The starting design is an 87-residue minibinder modelled against gluconokinase from Candidatus Pseudothioglobus singularis PS1. Three of its helices and a loop meet a mostly helical patch of the enzyme.

Target sequence: MLYLIMGVSGSGKSSVGVNLAKTRSIPFYDADDFHNYLNIEKMKQGQSLNDLDRMPWLNLLSSKIKEWNEKGDSVLACSALKQSYRKLLSIDNEITFIFLDGSYDLIFERLSKRKDHFFSKEMLSNQFLDLEKPKDCIKIPIDQSLKDICSMINKKITYLNNYL

Starting binder: MSELKYSREEAEALLRAVLAGENRPDAEEVEAMGQLVVDEAQRYRPDLGEEAKRRYFAIFLEMAVALGRITPEVAEEALRRYERRLQ

A model of the two together, with the target as the first chain:
């Protein structure tokens, strides 16, 4: 099973994903590591990627998810903001989507306290405009501690594995 | 004619122009662009069956309609054209 941690930038996808992978002794991957050079340059310049820019990235991720699912369970941090992206990744791939659900204000506050990285209000606003909230997912409110977020996710996964 | 008349290079040029908002394609042109999208997906996933390929084609149409680059009516006709070639 691939456990895909989705949400906007600053929602905690990497921190939650690393902790979940550690707790369950399974690999962790970050979708941002699979962007081509052109996309990396666009993002460094503060430009948003369009659906065309994302297609090679989504195709590569789809191939990687197939490969990882053949080896066992894994965790992927991926924004996956649009339903079309989630549909594409799910073609002949088993994925459990875990949505880190937080308000703009909460995520803006978290990002503004970080000194290690460039962020912009415009980039965050664009992500919220792109976000199509999933209905068929594990939905996790992020107005709580990382520990409590990870505990909630682990309980819900364990429940699904034991009873579905 | 029952087959696509666009080269790979022609379909790529159409796709770039349409997604940049420079052209308004007809259903045959959209079918050619969608076939390019499916062919690229198949390079990454050579295991895709016909139904999986149809889903990729449909997702491309969904993206293009959402971007306002093609109309839903043209997308529907392009999908019907694609599906006829699968049978």
């Amino acid at each position: 099973m691939l456990y895909l941690i989705m949400g906007v930038s600053g929602s905690g996808k990497s921190s939650v994903g690393v902790n979940l992978a550690k707790t369950r002794s399974i690999p962790f991957y970050d979708a941002d590591d699979f962007h081509n050079y052109l996309n990396i340059e666009k993002m460094k310049q503060g430009q948003s990627l369009n659906d065309l820019d994302r297609m090679p990235w989504l195709n590569l991720l789809s191939s990687k998810i197939k490969e990882w699912n053949e080896k066992g369970d894994s965790v992927l941090a991926c924004s996956a903001l649009k339903q079309s992206y989630r549909k594409l990744l799910s073609i002949d791939n088993e994925i459990t989507f875990i949505f880190l659900d937080g308000s703009y204000d909460l995520i803006f506050e978290r990002l503004s306290k970080r000194k290690d990285h460039f962020f912009s209000k415009e980039m965050l606003s664009n992500q919220f405009l792109d976000l199509e909230k999933p209905k068929d997912c594990i939905k996790i409110p992020i107005d709580q501690s990382l520990k409590d977020i990870c505990s909630m996710i682990n309980k819900k996964i364990t429940y699904l594995n034991n009873y579905l | 004619m029952s087959e696509l008349k666009y080269s790979r290079e022609e379909a790529e040029a159409l796709l770039r122009a349409v997604l940049a908002g420079e052209n308004r394609p007809d259903a045959e042109e959209v079918e050619a662009m969608g076939q390019l999208v499916v062919d690229e997906a198949q390079r990454y996933r050579p295991d895709l069956g016909e139904e999986a390929k149809r889903r990729y084609f449909a997702i491309f149409l969904e993206m293009a309609v959402a971007l306002g680059r093609i109309t839903p009516e043209v997308a529907e006709e392009a999908l019907r054209r694609y599906e006829r070639r699968l049978q």

The binder's first helix reaches target L52, and its second lies against target N59 and L60. The following loop sits by target S62, S63 and K66, while the third helix covers target S84, K87, L88 and I91. All structures and binding effects here come from prediction, with no laboratory measurement. Each candidate is made from the running best, initially the starting design.

Q: The first candidate changes Y to F at position 44, R to M at 45 and A to V at 52. Y44 rests on target N59 and L60, R45 hydrogen-bonds to target S62 and the I91 backbone, and A52 grazes target I91 and D92. Would the binder lose grip?

A: Yes, its predicted grip loosens greatly, and no reliable bound arrangement emerges. Losing the arginine's hydrogen bonds may contribute, but the three effects cannot be separated.

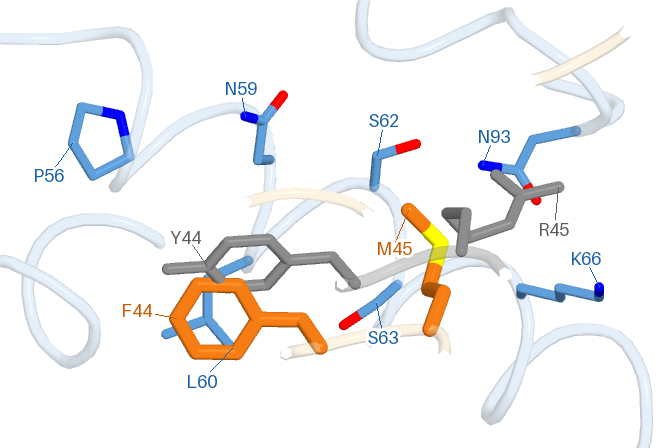
R to M at 45 and Y to F at 44 near target N59, L60 and S62, with old side chains gray, new ones orange and target residues blue. Only one of the repeated predictions is pictured each time, with dashes for its possible hydrogen bonds; the text goes by what most predictions agree on, which may be fewer bonds.

Q: Y44 also makes a backbone hydrogen bond to target S63, and binder E62 forms a salt bridge with target K87. Does combining Y to Q at position 44, A to R at the peripheral position 52 and E to Y at 62 improve binding, or is it a liability?

A: It is a large predicted liability, leaving the binder's placement uncertain. Removing an aromatic ring and a charge pair together may be too costly.

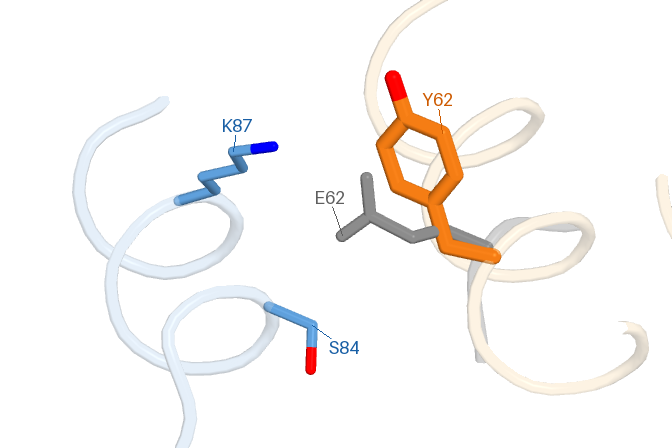
E to Y at 62, overlaid on the earlier pose beside target S84 and K87.

Q: Does Y to D at position 44 alone, removing the ring from target N59 and L60, reduce affinity?

A: Yes, predicted affinity falls. D44 keeps the contact with target N59 and the backbone bond to S63, but misses L60, probably because it is too short and polar. A new contact between binder M63 and target L52 does not compensate.

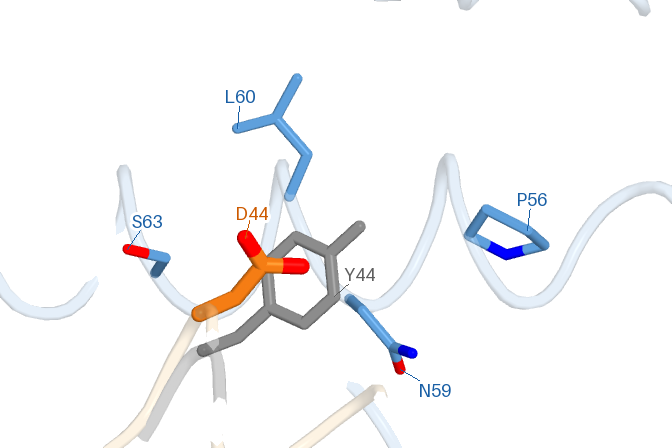
Y to D at 44 beside target N59, L60 and S63.

Q: Binder L19 touches target L52, while A41 skims target N59 and L48 skims target I91 and D92. How should we classify L to M at position 19, A to G at 41 and L to A at 48 together?

A: As affinity-enhancing in the prediction, so all three carry forward into the running best. M19 stays on target L52, G41 remains marginal and A48 has no lasting contact. Binder L15 now reaches target L52, and R45 adds hydrogen bonds to the target backbone at S62 and D92. These gains may outweigh what is lost: Y44's bond to target S63, Y56's contact with target L88 and M63's with target D51. No single replacement can take the credit.

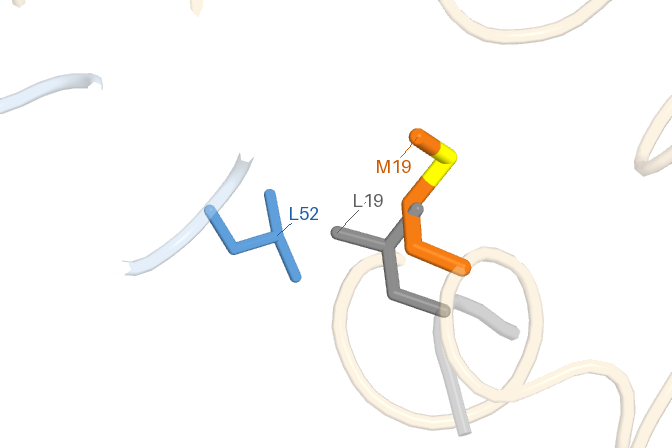
L to M at 19 beside target L52.

Q: Binder E40 brushes target N59, Y44 lies on target N59 and L60, and E62 pairs with target K87. Where does a candidate with E to Q at position 40, Y to M at 44 and E to Y at 62 land relative to the running best?

A: Far below it, with no convincing modelled complex. The missing ring and salt bridge are again plausible causes.

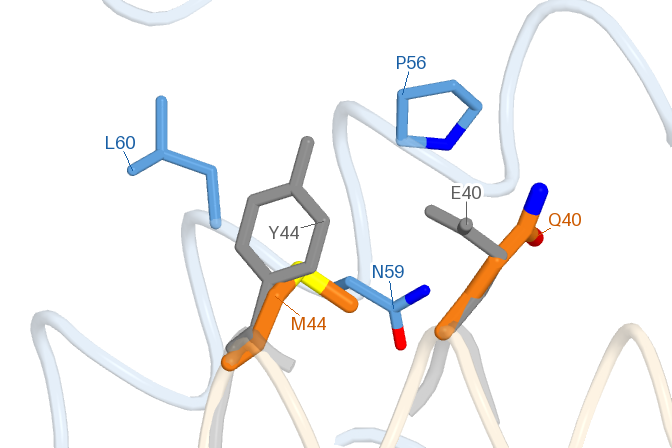
Y to M at 44 and E to Q at 40, overlaid on the earlier pose near target P56, N59 and L60.

Q: With only Y to I at position 44, opposite target N59 and L60, would the binder lose grip?

A: Yes, its computed grip weakens sharply, and it finds no dependable seat. Being hydrophobic is apparently not enough here.

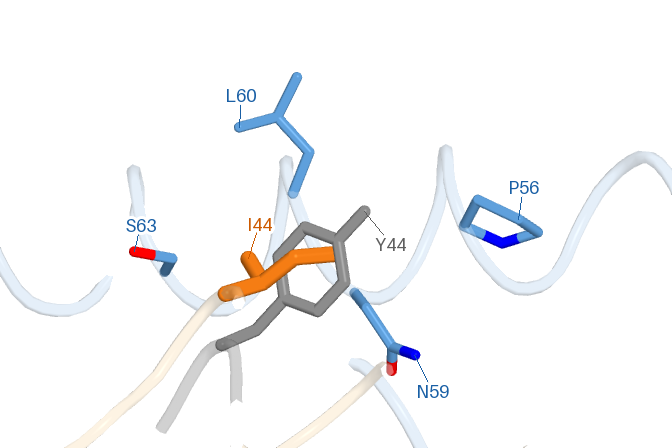
Y to I at 44 near target N59 and L60.

Q: Binder G41 grazes target N59, D47 touches target K66 near the like-charged D92, and Y56 leans on target I91. Do G to H at position 41, D to Y at 47 and Y to K at 56 help or hurt?

A: Together they badly hurt predicted binding, and the docking becomes unclear. Any relief of charge repulsion may be outweighed by crowding at 41 or by putting a charge beside the target's nonpolar I91.

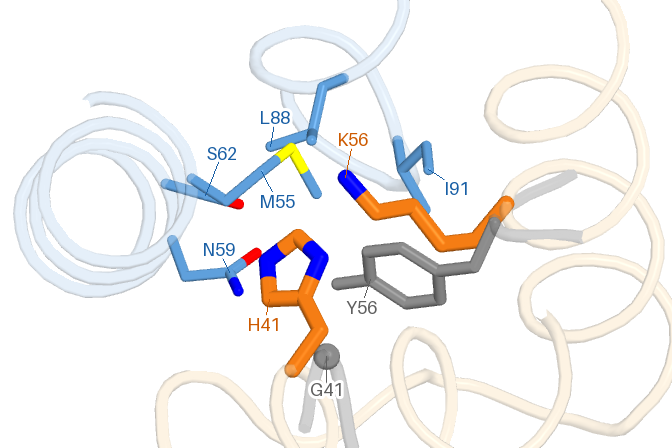
Y to K at 56 and G to H at 41, overlaid on the earlier pose near target N59, L88 and I91.

Q: Does Y to T at position 44, trading the ring on target N59 and L60 for a small hydroxyl-bearing side chain, reduce affinity?

A: Yes, expected affinity drops steeply, with no trustworthy placement. Threonine's hydroxyl sits close to the backbone and probably cannot stand in for tyrosine's reach.

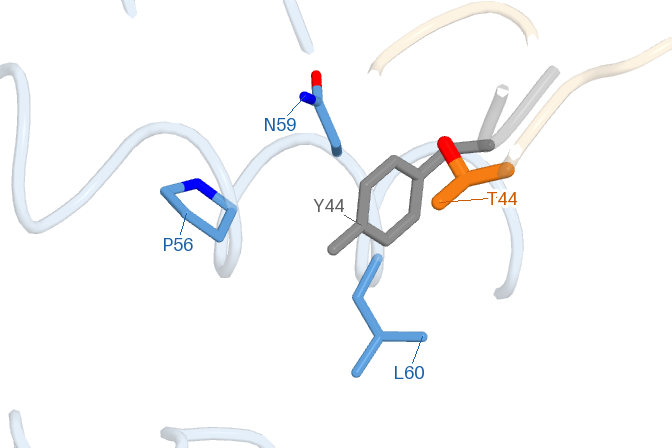
Y to T at 44 beside target P56, N59 and L60.

Q: Binder M19 rests against target L52. Is M to W at position 19 affinity-enhancing, affinity-reducing or neutral?

A: It is predicted to enhance affinity, and it joins the running best. W19 keeps target L52 and both presses against and hydrogen-bonds to target D51. Tryptophan likely suits this mixed patch because it offers a broad nonpolar face along with a ring NH that can donate a hydrogen bond.

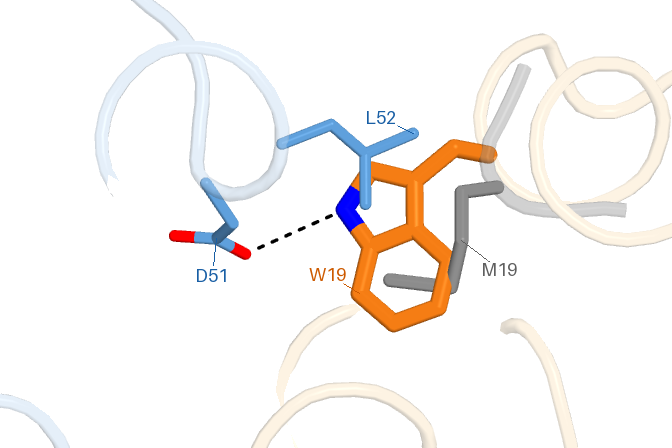
M to W at 19 beside target D51 and L52.

Q: On the third helix, M63 nestles against target M55, S84 and Y85. Where does M to Q at position 63 land?

A: Below the running best in predicted binding. Q63 touches and hydrogen-bonds to target S84 but gives up M55 and Y85, and binder W19 loses its bond to target D51. The amide seems a poor exchange for nonpolar packing.

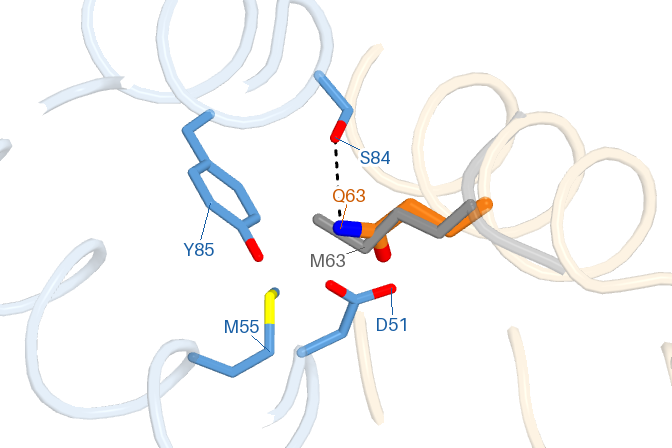
M to Q at 63 among target M55, S84 and Y85.

Q: Binder W19 engages target D51 and L52, R55 touches target I91, and I59 sits among target S84, K87, L88 and I91. Would W to L at position 19, R to A at 55 and I to V at 59 loosen the grip?

A: Yes, the modelled grip is much looser. A55 still touches target I91, but L19 loses target D51 and V59 loses target S84 and I91. The smaller side chains probably fill the interface less well.

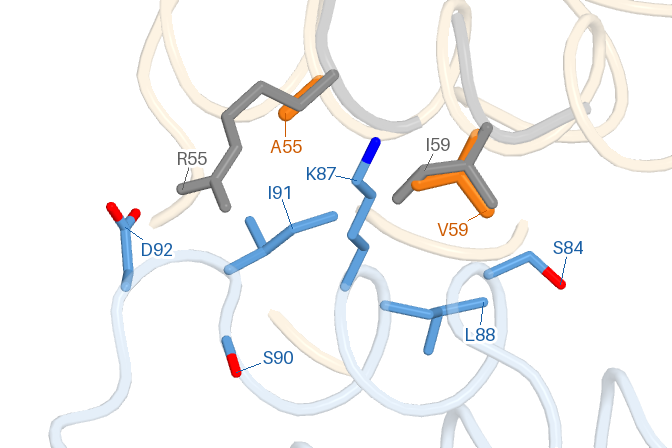
I to V at 59 and R to A at 55 near target S84, K87, L88 and I91.

Q: Next come W to L at position 19, E to D at 40 and R to E at 55. The old residues meet target D51 and L52, the edge of N59, and I91, respectively. Is this an improvement or a liability?

A: A large liability, by prediction. D40 and E55 keep similar contacts, but L19 holds only target L52. Binder L15 leaves that leucine, and R45 loses its bond to the target's S62 backbone. The missing tryptophan may contribute, though it is not tested alone.

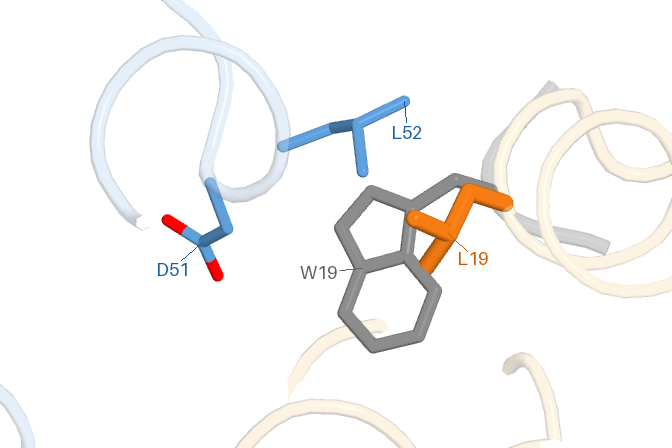
W to L at 19 beside target D51 and L52.

Q: Binder Y44 contacts target N59 and L60, D47 target K66, and Y56 target I91. Do Y to F at position 44, D to Y at 47 and Y to W at 56 reduce affinity?

A: Yes, computed affinity falls a long way, and no clear binding mode remains. There are no reliable contacts to show which replacement is responsible.

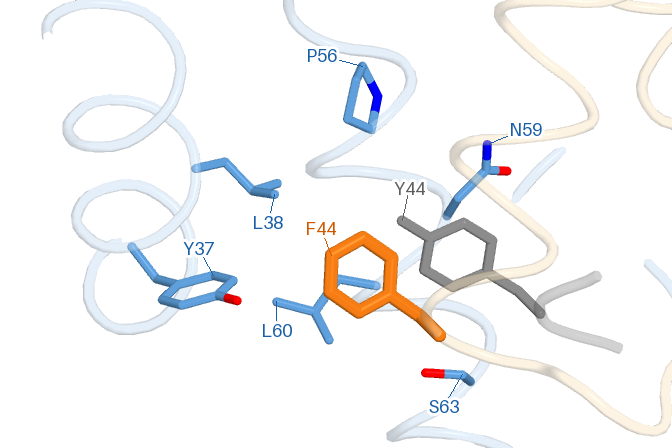
Y to F at 44 near target N59, L60 and S63.

Q: How should we classify Y to V at position 44, on the helix facing target N59 and L60?

A: As strongly affinity-reducing in the model, which cannot place the binder with confidence. Like isoleucine and threonine, valine branches next to the backbone. That shape may fit poorly here, which could explain why all three fare worse than aspartate.

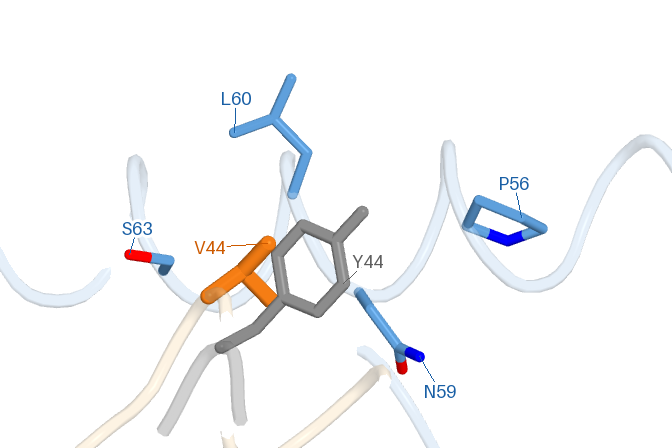
Y to V at 44 near target P56, N59 and L60.

Q: Binder R45 hydrogen-bonds to target S62, I91 and D92, while Y44 covers target N59 and L60 and Y56 meets target I91. Where do Y to L at position 44, R to G at 45 and Y to R at 56 leave the design?

A: Far below the running best, without a credible predicted fit. Removing both rings and the arginine side chain at 45 probably strips away too much at once.

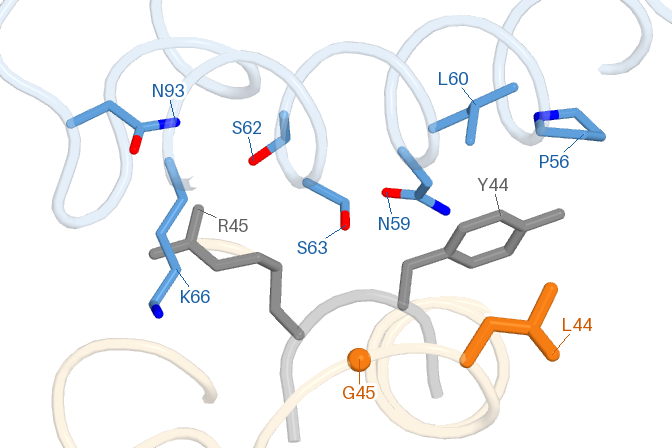
R to G at 45 and Y to L at 44, overlaid on the earlier pose near target N59, L60, S62 and K66.

Q: Besides making those hydrogen bonds, R45 lies along target S63 and K66. With R to H at position 45 alone, would the binder lose grip?

A: Yes, its predicted grip slackens greatly, and its position becomes unresolved. Histidine is shorter, usually uncharged and poorer in hydrogen bond donors, so it probably cannot bridge the target's helix and loop as arginine does.

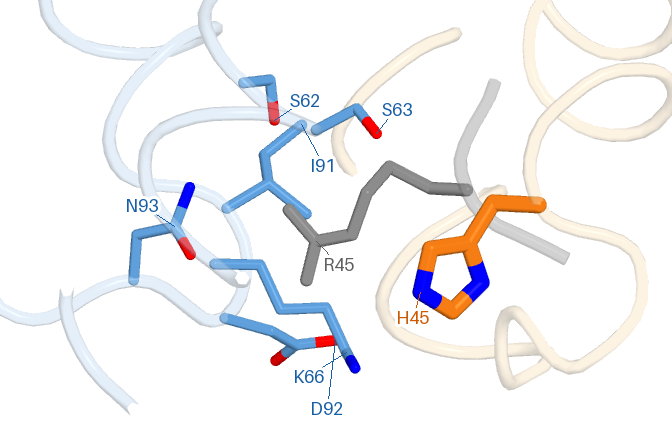
R to H at 45, overlaid on the earlier pose near target S62, I91 and D92.

The best design overall is the candidate that introduced W19. It differs from the start by L to W at position 19, A to G at 41 and L to A at 48, and is predicted to bind far better, with a confidently modelled interface.

Final binder: MSELKYSREEAEALLRAVWAGENRPDAEEVEAMGQLVVDEGQRYRPDAGEEAKRRYFAIFLEMAVALGRITPEVAEEALRRYERRLQ

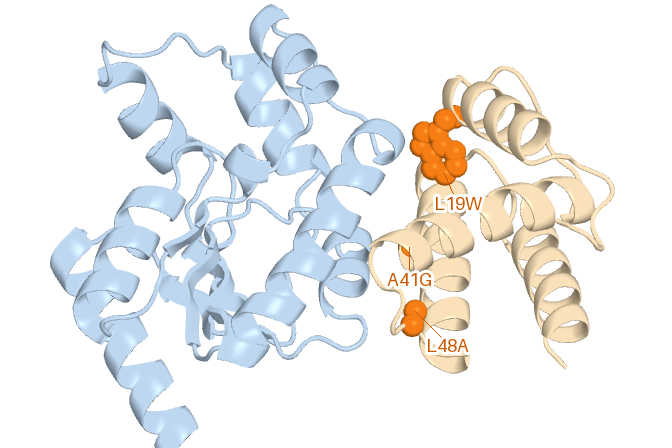
The final complex, with the target pale blue, the binder pale orange and side chains that differ from the start as orange spheres.

For this target, the predictions favor tyrosine at binder position 44 against target N59 and L60, and arginine at 45 to reach the target backbone at S62, I91 and D92. They also favor tryptophan at 19 for target D51 and L52, and nonpolar methionine at 63 for target M55 and Y85. Keeping binder R55, Y56 and I59 around target I91, and E62 opposite target K87, looks prudent, although these were only changed alongside other positions. The replacements to avoid, on the same computed evidence, are small or beta-branched residues at 44, histidine at 45 and polar glutamine at 63.